The target is an anti-anti-sigma factor from Pseudonocardia sp. MH-G8, possibly a single domain of it: MSSTHVGDAVVVSLTGVVDMLTAPRLLPAVDDCVTDGRCTLLAVDLRQVTFLASAGLVALMDVREFAEGRGLPFRVVTGDNRRVLRPFEITGIGRAVTVCGSMSEALSAPGRSGS

The starting binder is a nanobody: QVQLQESGGGLEQPGGSLRLSCATSGVPLSRLFVGWYRQAPGKQRELVATFLSPDFAQYADFVEGRFTISRDNAKNTVYLQMNGLRPEDTAVYYCHALRLKSRRYGYDNYWGQGTQVTVSS

Structure prediction before any mutation:
């Protein structure tokens, strides 16, 4: 798990297996990045995820609620990663979060101010 | 409070089968996200199988169709049917349950004590 700033956006990237051993770190990492800076957009990048378990889905929903509470636009970047898209389809979470096919799409989406 | 107790481990030959059971208590199994993890000596604990939804199971790639997770909500029991066992499947197998907290964020994790599976080389 890593994080970076792209202008006034915060991008948190996950790699590998996202399960109960790894997913609990997501919301704290997001909170740290958002609280430490002036952030107008939050993106979580799942393009390098190889396995997304239910704990990972719960963590994404927690991030969504965190972002909504702050009025912060939230995007999930999947590309064509079937390891993420299939769990999204099965659970319906794709209707609960904004899914983007590329980082360019996520960073250029409506809802960012002053960029 | 959720309690988990695994059973059904043992010694098998390559190609053999074992059925692991996990008895759950404290909260109805229907209210839990459950799965199986394993830990070989000197290695990190790793996911084996879990339910993504009540009707859909996920498996780690190394399972290669050999294991099946199932559940019986009336008996509060989760199962792992392990077929085609290999020496590299040797590990302590742990039942895991995730319960969403009633608070705004987070969840509670629960682990059983583990059951040893040994596959002779």

The site is largely helical. It includes a hydrophobic stretch around the target's A55 and V58, acidic D62 and E65, a patch formed by P87, I90 and T91, and loop residues such as M20, L21 and F51. Numbering runs sequentially along each chain, with no antibody scheme. All structures and outcomes here are computed, and none has been measured in a lab. Each round edits the best design so far, which we call the baseline.

The first round is N109D, in CDR3, where the asparagine rests against the target's M20. The predicted effect on binding is strongly favorable, and the edit enters the baseline. The aspartate still lies against M20. Nearby, the binder's Y107 gains packing on the target's A55 and hydrogen bonds to the backbone of A55 and A59, while the binder's L100 eases off V58. The benefit may come from how the loop settles.

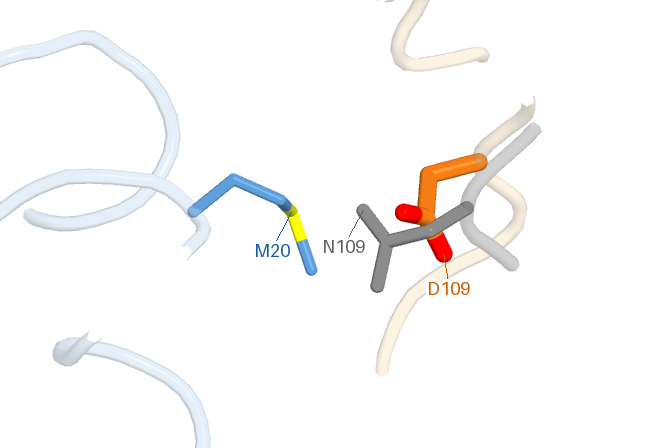
N109D beside the target's M20, with the old side chain in gray, the new one in orange and target residues in blue. Here and below, any dashes link polar atoms that lie close in one sampled model; the text counts only contacts that most of the models share.

Next comes F56S/G106H. F56, in CDR2, lies against the target's R86 and I90, and G106, in CDR3, makes a backbone hydrogen bond to its D62. Predicted binding deteriorates sharply, and the pair is dropped. No reliable bound arrangement emerges. Losing an aromatic ring or crowding the glycine's position could each be responsible.

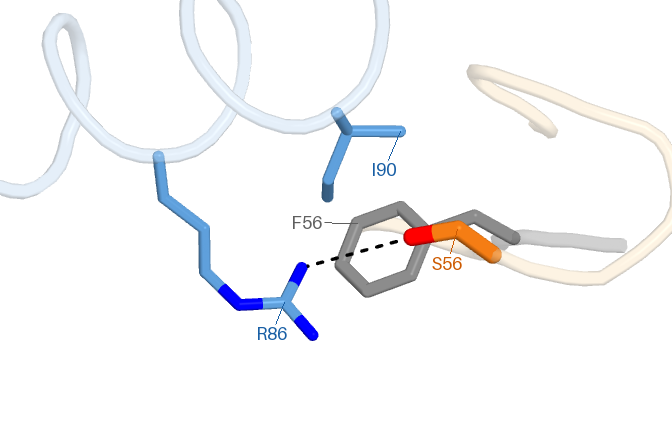
F56S with the target's R86 and I90.

In Y59S/Y105L, CDR2's Y59 only grazes the target's F51, while CDR3's Y105 spreads over L27, D62 and E65. The variant greatly reduces modelled binding and is set aside. The serine still grazes F51, and the leucine reaches only D62. That smaller footprint is visible, but it does not establish which edit causes the loss.

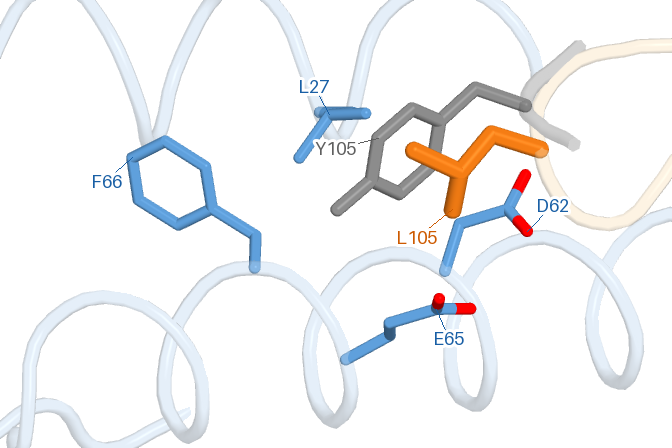
Y105L with the target's L27, D62, E65 and F66.

R104H/D109I changes two CDR3 residues, an arginine that brushes the target's D62 and the aspartate against M20. Predicted affinity ends up much worse, so the baseline stays. The histidine finds no lasting contact, the isoleucine still meets M20, and surrounding contacts reshuffle, with the binder's Y107 leaving M20. Removing two charges may unsettle the loop, though neither edit is isolated.

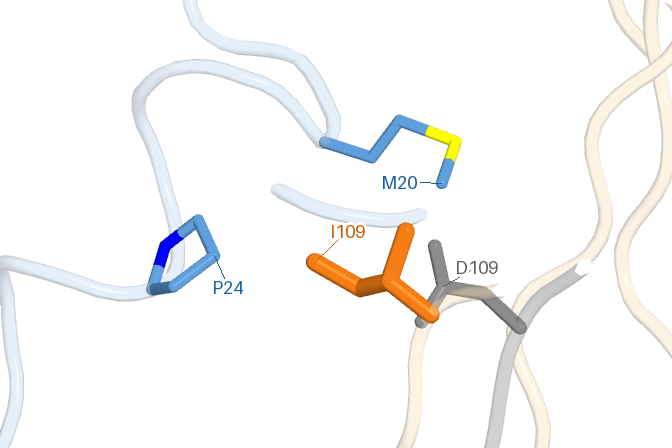
D109I with the target's M20 and P24.

G106Y replaces the glycine whose backbone bonds to the target's D62. Its computed effect on binding is strongly unfavorable, and it is discarded. The hydrogen bond disappears and the tyrosine finds no stable partner. Glycine probably allows a backbone shape or close approach that bulky residues cannot, which would also fit the earlier histidine variant.

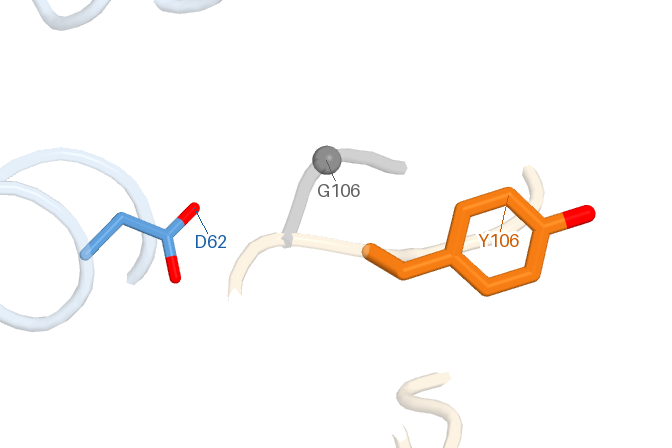
G106Y with the target's D62.

L100I/Y107F stays in CDR3. L100 skims the target's V58, while Y107 contacts M20, P24, A55 and V58 and bonds to the backbone of A55 and A59. Predicted binding improves, and both edits are kept. The isoleucine has no consistent contact. The phenylalanine gives up the hydrogen bonds but extends its packing to the target's A23 and A59. A plain ring may suit this nonpolar surface, although the gain belongs to the pair.

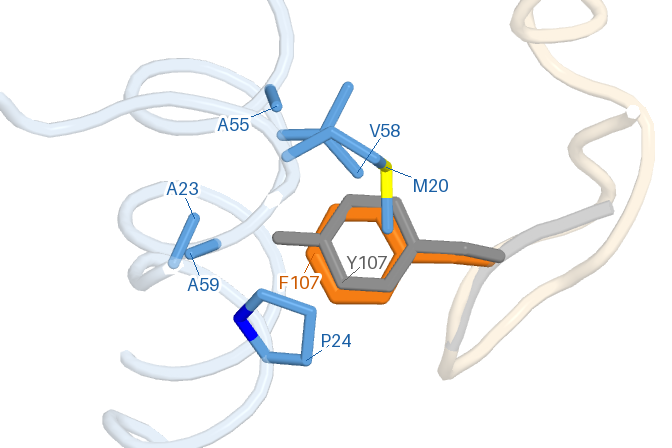
Y107F with the target's M20, A23, P24, A55, V58 and A59.

In S53T/L98F, CDR2's S53 lightly touches the target's I90, and CDR3's L98 sits against M20 and A55. The variant improves modelled binding and becomes the baseline. The threonine brushes both I90 and T91, and the phenylalanine adds V58. The binder's I100 now meets V58 too, while F107 loses A23. Fuller hydrophobic coverage is a plausible reason, with either edit possibly contributing.

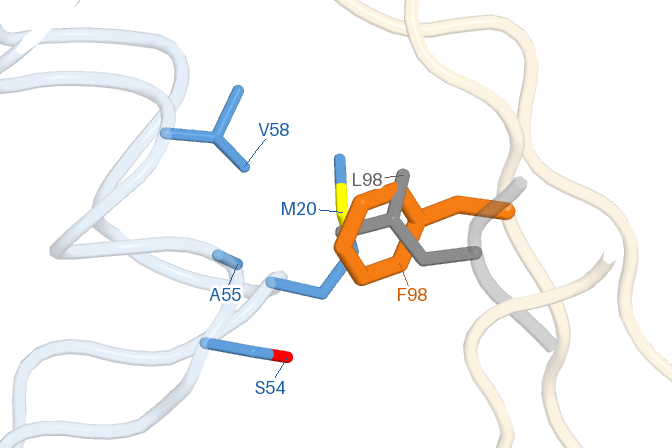
L98F with the target's M20, S54, A55 and V58.

L52Y changes the CDR2 leucine that nestles against the target's P87, I90 and T91. Predicted affinity falls steeply, and the leucine stays. The tyrosine reaches the same residues, but the binder shifts. Its F33 moves from the target's S54 to I90 and T91, and its Y37 loses a hydrogen bond to the M20 backbone. The ring seems too large to fit without displacing the rest.

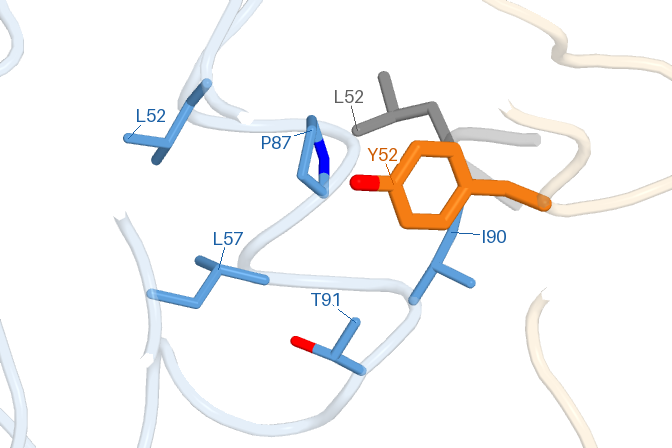
L52Y with the target's L52, L57, P87, I90 and T91, with the old binder overlaid on the new pose.

Y59H/Y105N revisits two tyrosines, one grazing the target's F51 and the other now covering L27, D62, E65 and F66. The predicted effect on binding is essentially null, and the baseline is unchanged. The histidine grazes F51, and the asparagine only brushes D62. Y105's broad footprint therefore looks dispensable here, so lost packing alone is a poor explanation for Y59S/Y105L, which was made on an earlier baseline.

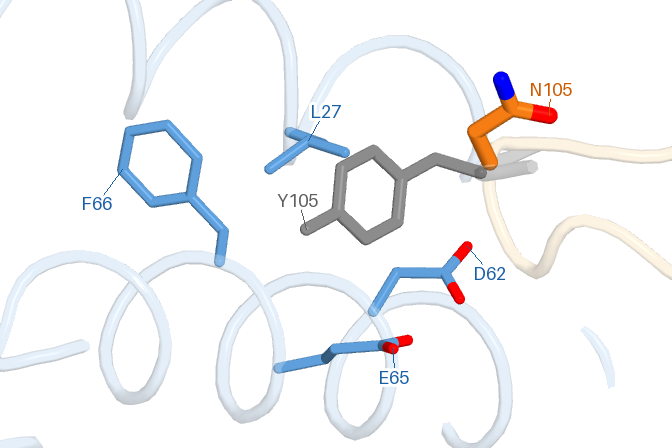
Y105N with the target's L27, D62, E65 and F66.

F98N swaps out the ring lying across the target's M20, A55 and V58. Computed binding deteriorates badly, and the edit is rejected. The asparagine keeps only M20. The binder's Y105 also loses D62 and E65, and G106 loses its hydrogen bond. A large hydrophobic residue here may both cover the target and brace CDR3.

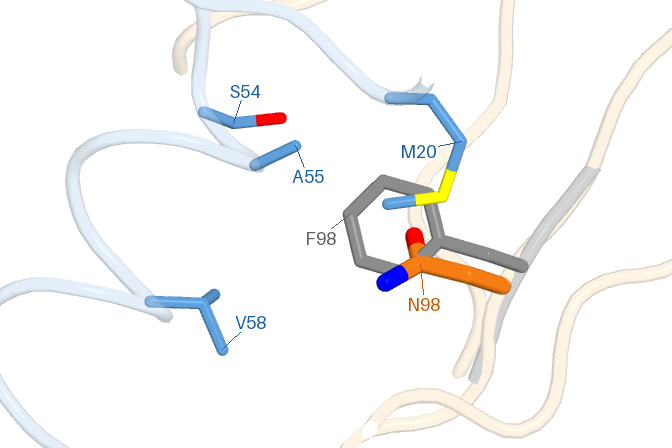
F98N with the target's M20, S54, A55 and V58.

T53G/F98V changes that same ring along with the threonine that brushes the target's I90 and T91. The variant cuts predicted binding heavily and is not kept. The glycine makes no lasting contact, the valine hardly reaches M20, and the binder's Y105 loses D62. This fits a need for bulk at position 98, though the glycine may share the blame.

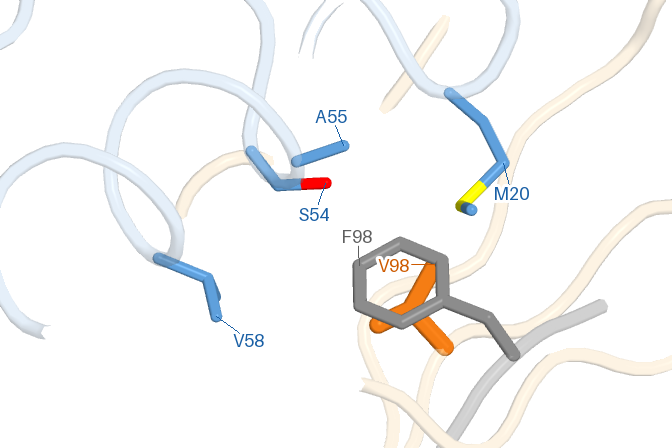
F98V with the target's M20, S54, A55 and V58.

Y59W/I100K alters the tyrosine at the edge of the target's F51 and the isoleucine against V58. Modelled affinity is about maintained, and the baseline stands. The tryptophan remains marginal, while the lysine keeps V58 and adds a salt bridge to D62. The bridge brings no evident net gain, perhaps because pairing charges costs them favorable contact with water.

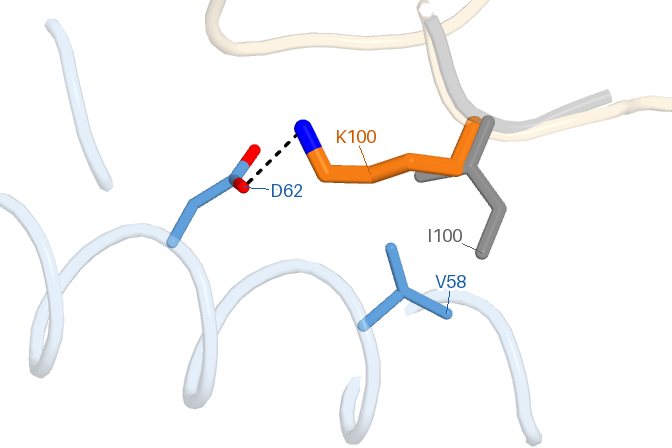
I100K with the target's V58 and D62.

In T50L/H96F, T50 of CDR2 just reaches the target's A53, and H96 of CDR3 rests on M20. The predicted effect on binding is severely unfavorable, and both edits are dropped. The binder no longer has a dependable placement. Two larger, greasier side chains may crowd the interface, but there are no trustworthy contacts to confirm it.

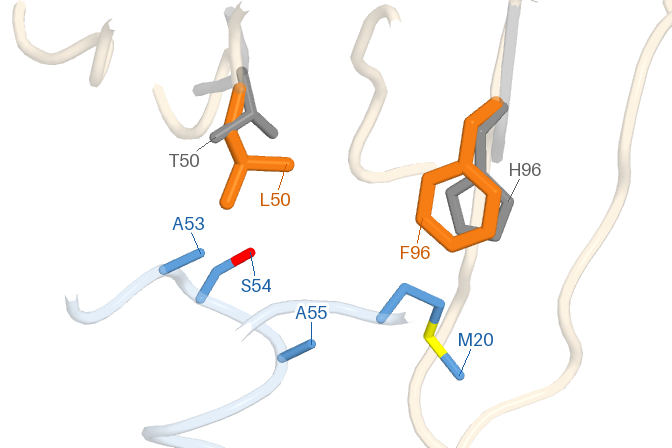
T50L/H96F overlaid on the earlier design's pose, with the target's M20, A53, S54 and A55.

F56H/Y105F edits the ring against the target's I90 and the one across L27, D62, E65 and F66. Predicted binding holds about steady, so neither edit is adopted. Both new rings keep those contacts, suggesting that position 56 accepts a more polar ring and that Y105's hydroxyl adds little.

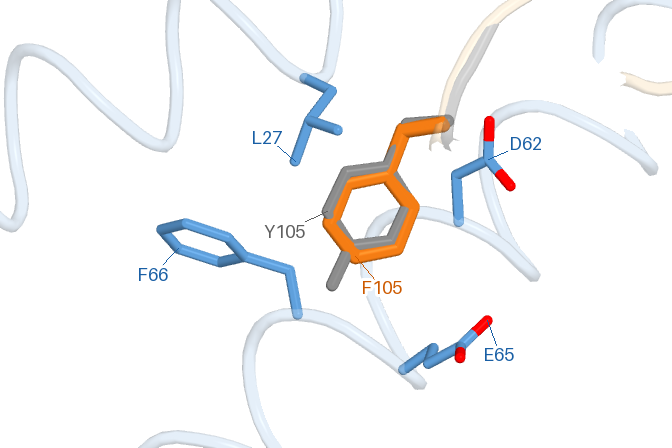
Y105F with the target's L27, D62, E65 and F66.

L52N returns to the binder's leucine against the target's P87, I90 and T91. It greatly weakens modelled binding and is discarded. No convincing complex results. Asparagine is close to leucine in size, so the likely problem is a polar amide facing a mostly nonpolar patch.

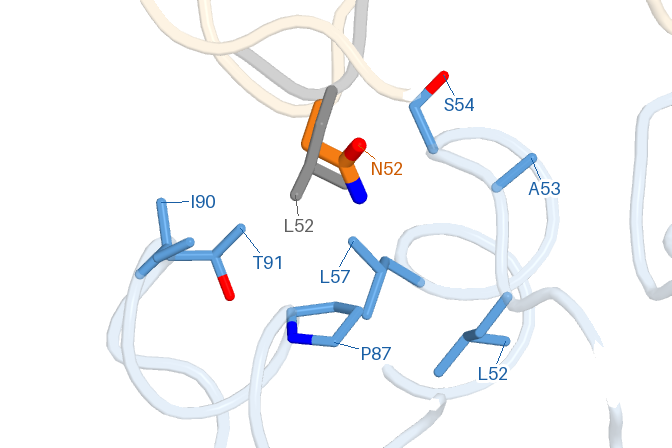
L52N with the target's L52, A53, S54, L57, P87, I90 and T91.

Y59E puts an acid in place of the tyrosine grazing the target's F51. Predicted affinity is roughly unchanged, and the baseline stays. The glutamate makes the same faint contact, as might be expected at the rim of an interface.

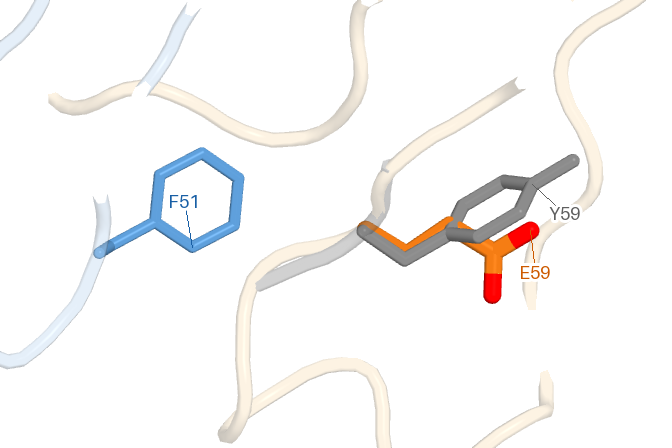
Y59E with the target's F51.

T50D replaces the threonine that just reaches the target's A53. The computed effect on binding is about neutral, and the edit is not carried forward. The aspartate packs against A53 and hydrogen bonds to both the side chain and backbone of the target's S54, while the binder's F33 loses S54. The new bonds may only repay that loss and the cost of shielding a charge from water.

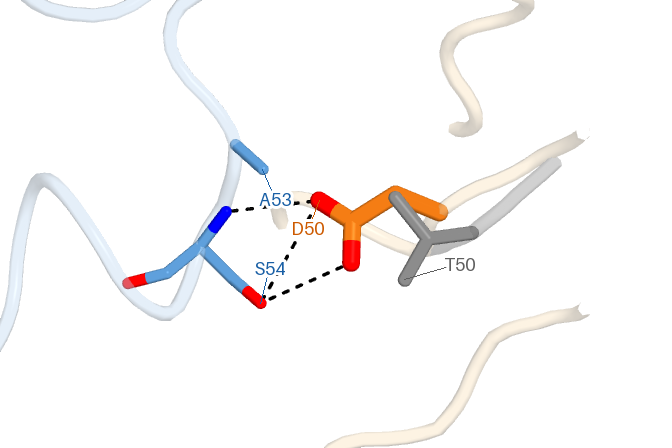
T50D with the target's A53 and S54.

L52V shortens the binder's leucine against the target's P87, I90 and T91. Predicted binding deteriorates sharply, and the leucine is retained. The valine loses P87 and only skims S54, L57, I90 and T91. Taken with tyrosine and asparagine, this suggests the patch needs both the right size and a nonpolar surface.

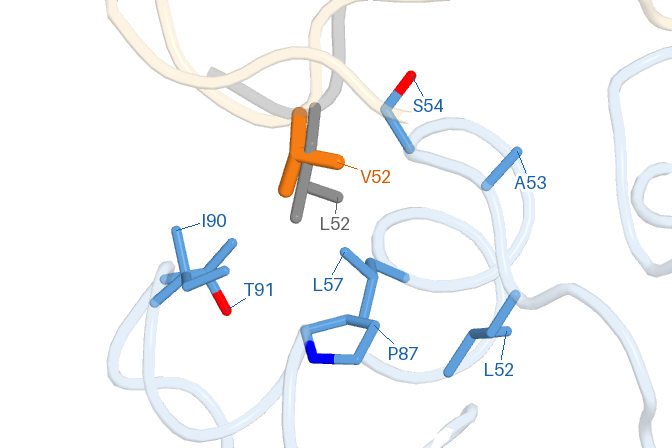
L52V with the target's L52, A53, S54, L57, P87, I90 and T91.

Y59K places a positive charge where the tyrosine grazes the target's F51. It does essentially nothing to predicted binding and is not kept. The lysine also just skims F51, so charge of either sign seems to matter little here.

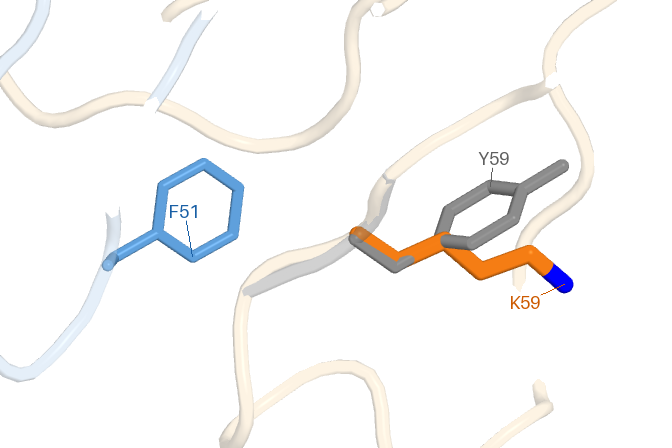
Y59K with the target's F51.

The best design overall is S53T/L98F/L100I/Y107F/N109D, with a confidently modelled interface and predicted binding far better than at the start.

Its sequence is: QVQLQESGGGLEQPGGSLRLSCATSGVPLSRLFVGWYRQAPGKQRELVATFLTPDFAQYADFVEGRFTISRDNAKNTVYLQMNGLRPEDTAVYYCHAFRIKSRRYGFDDYWGQGTQVTVSS

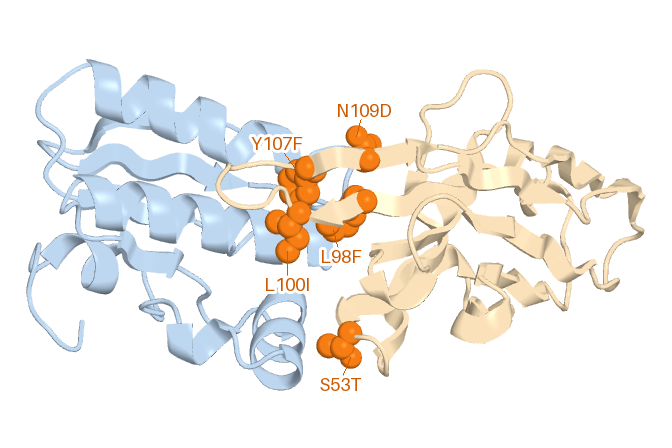
The final complex, with the target in pale blue, the binder in pale orange and the side chains that differ from the start as orange spheres.

The predictions favor a binder that covers the target's M20, A55 and V58 with large hydrophobic side chains, here F98 and F107, although both arrived in paired edits. They favor leucine at binder position 52 against P87, I90 and T91, glycine at 106 for its backbone bond to D62, and aspartate at 109 beside M20. The binder's Y37 and Q58 also hydrogen bond to the target's backbone, and its D61 pairs with R83, but these were never edited.

The predictions argue against shrinking position 98, adding bulk at 106, or making 52 larger, smaller or polar. Position 59 accepts a wide range of side chains, and 105 can give up much of its packing, though serine and leucine together at those positions fared poorly. Variants with an added salt bridge to the target's D62 or hydrogen bonds to its S54 bring no clear predicted gain, so close hydrophobic fit looks like the better priority.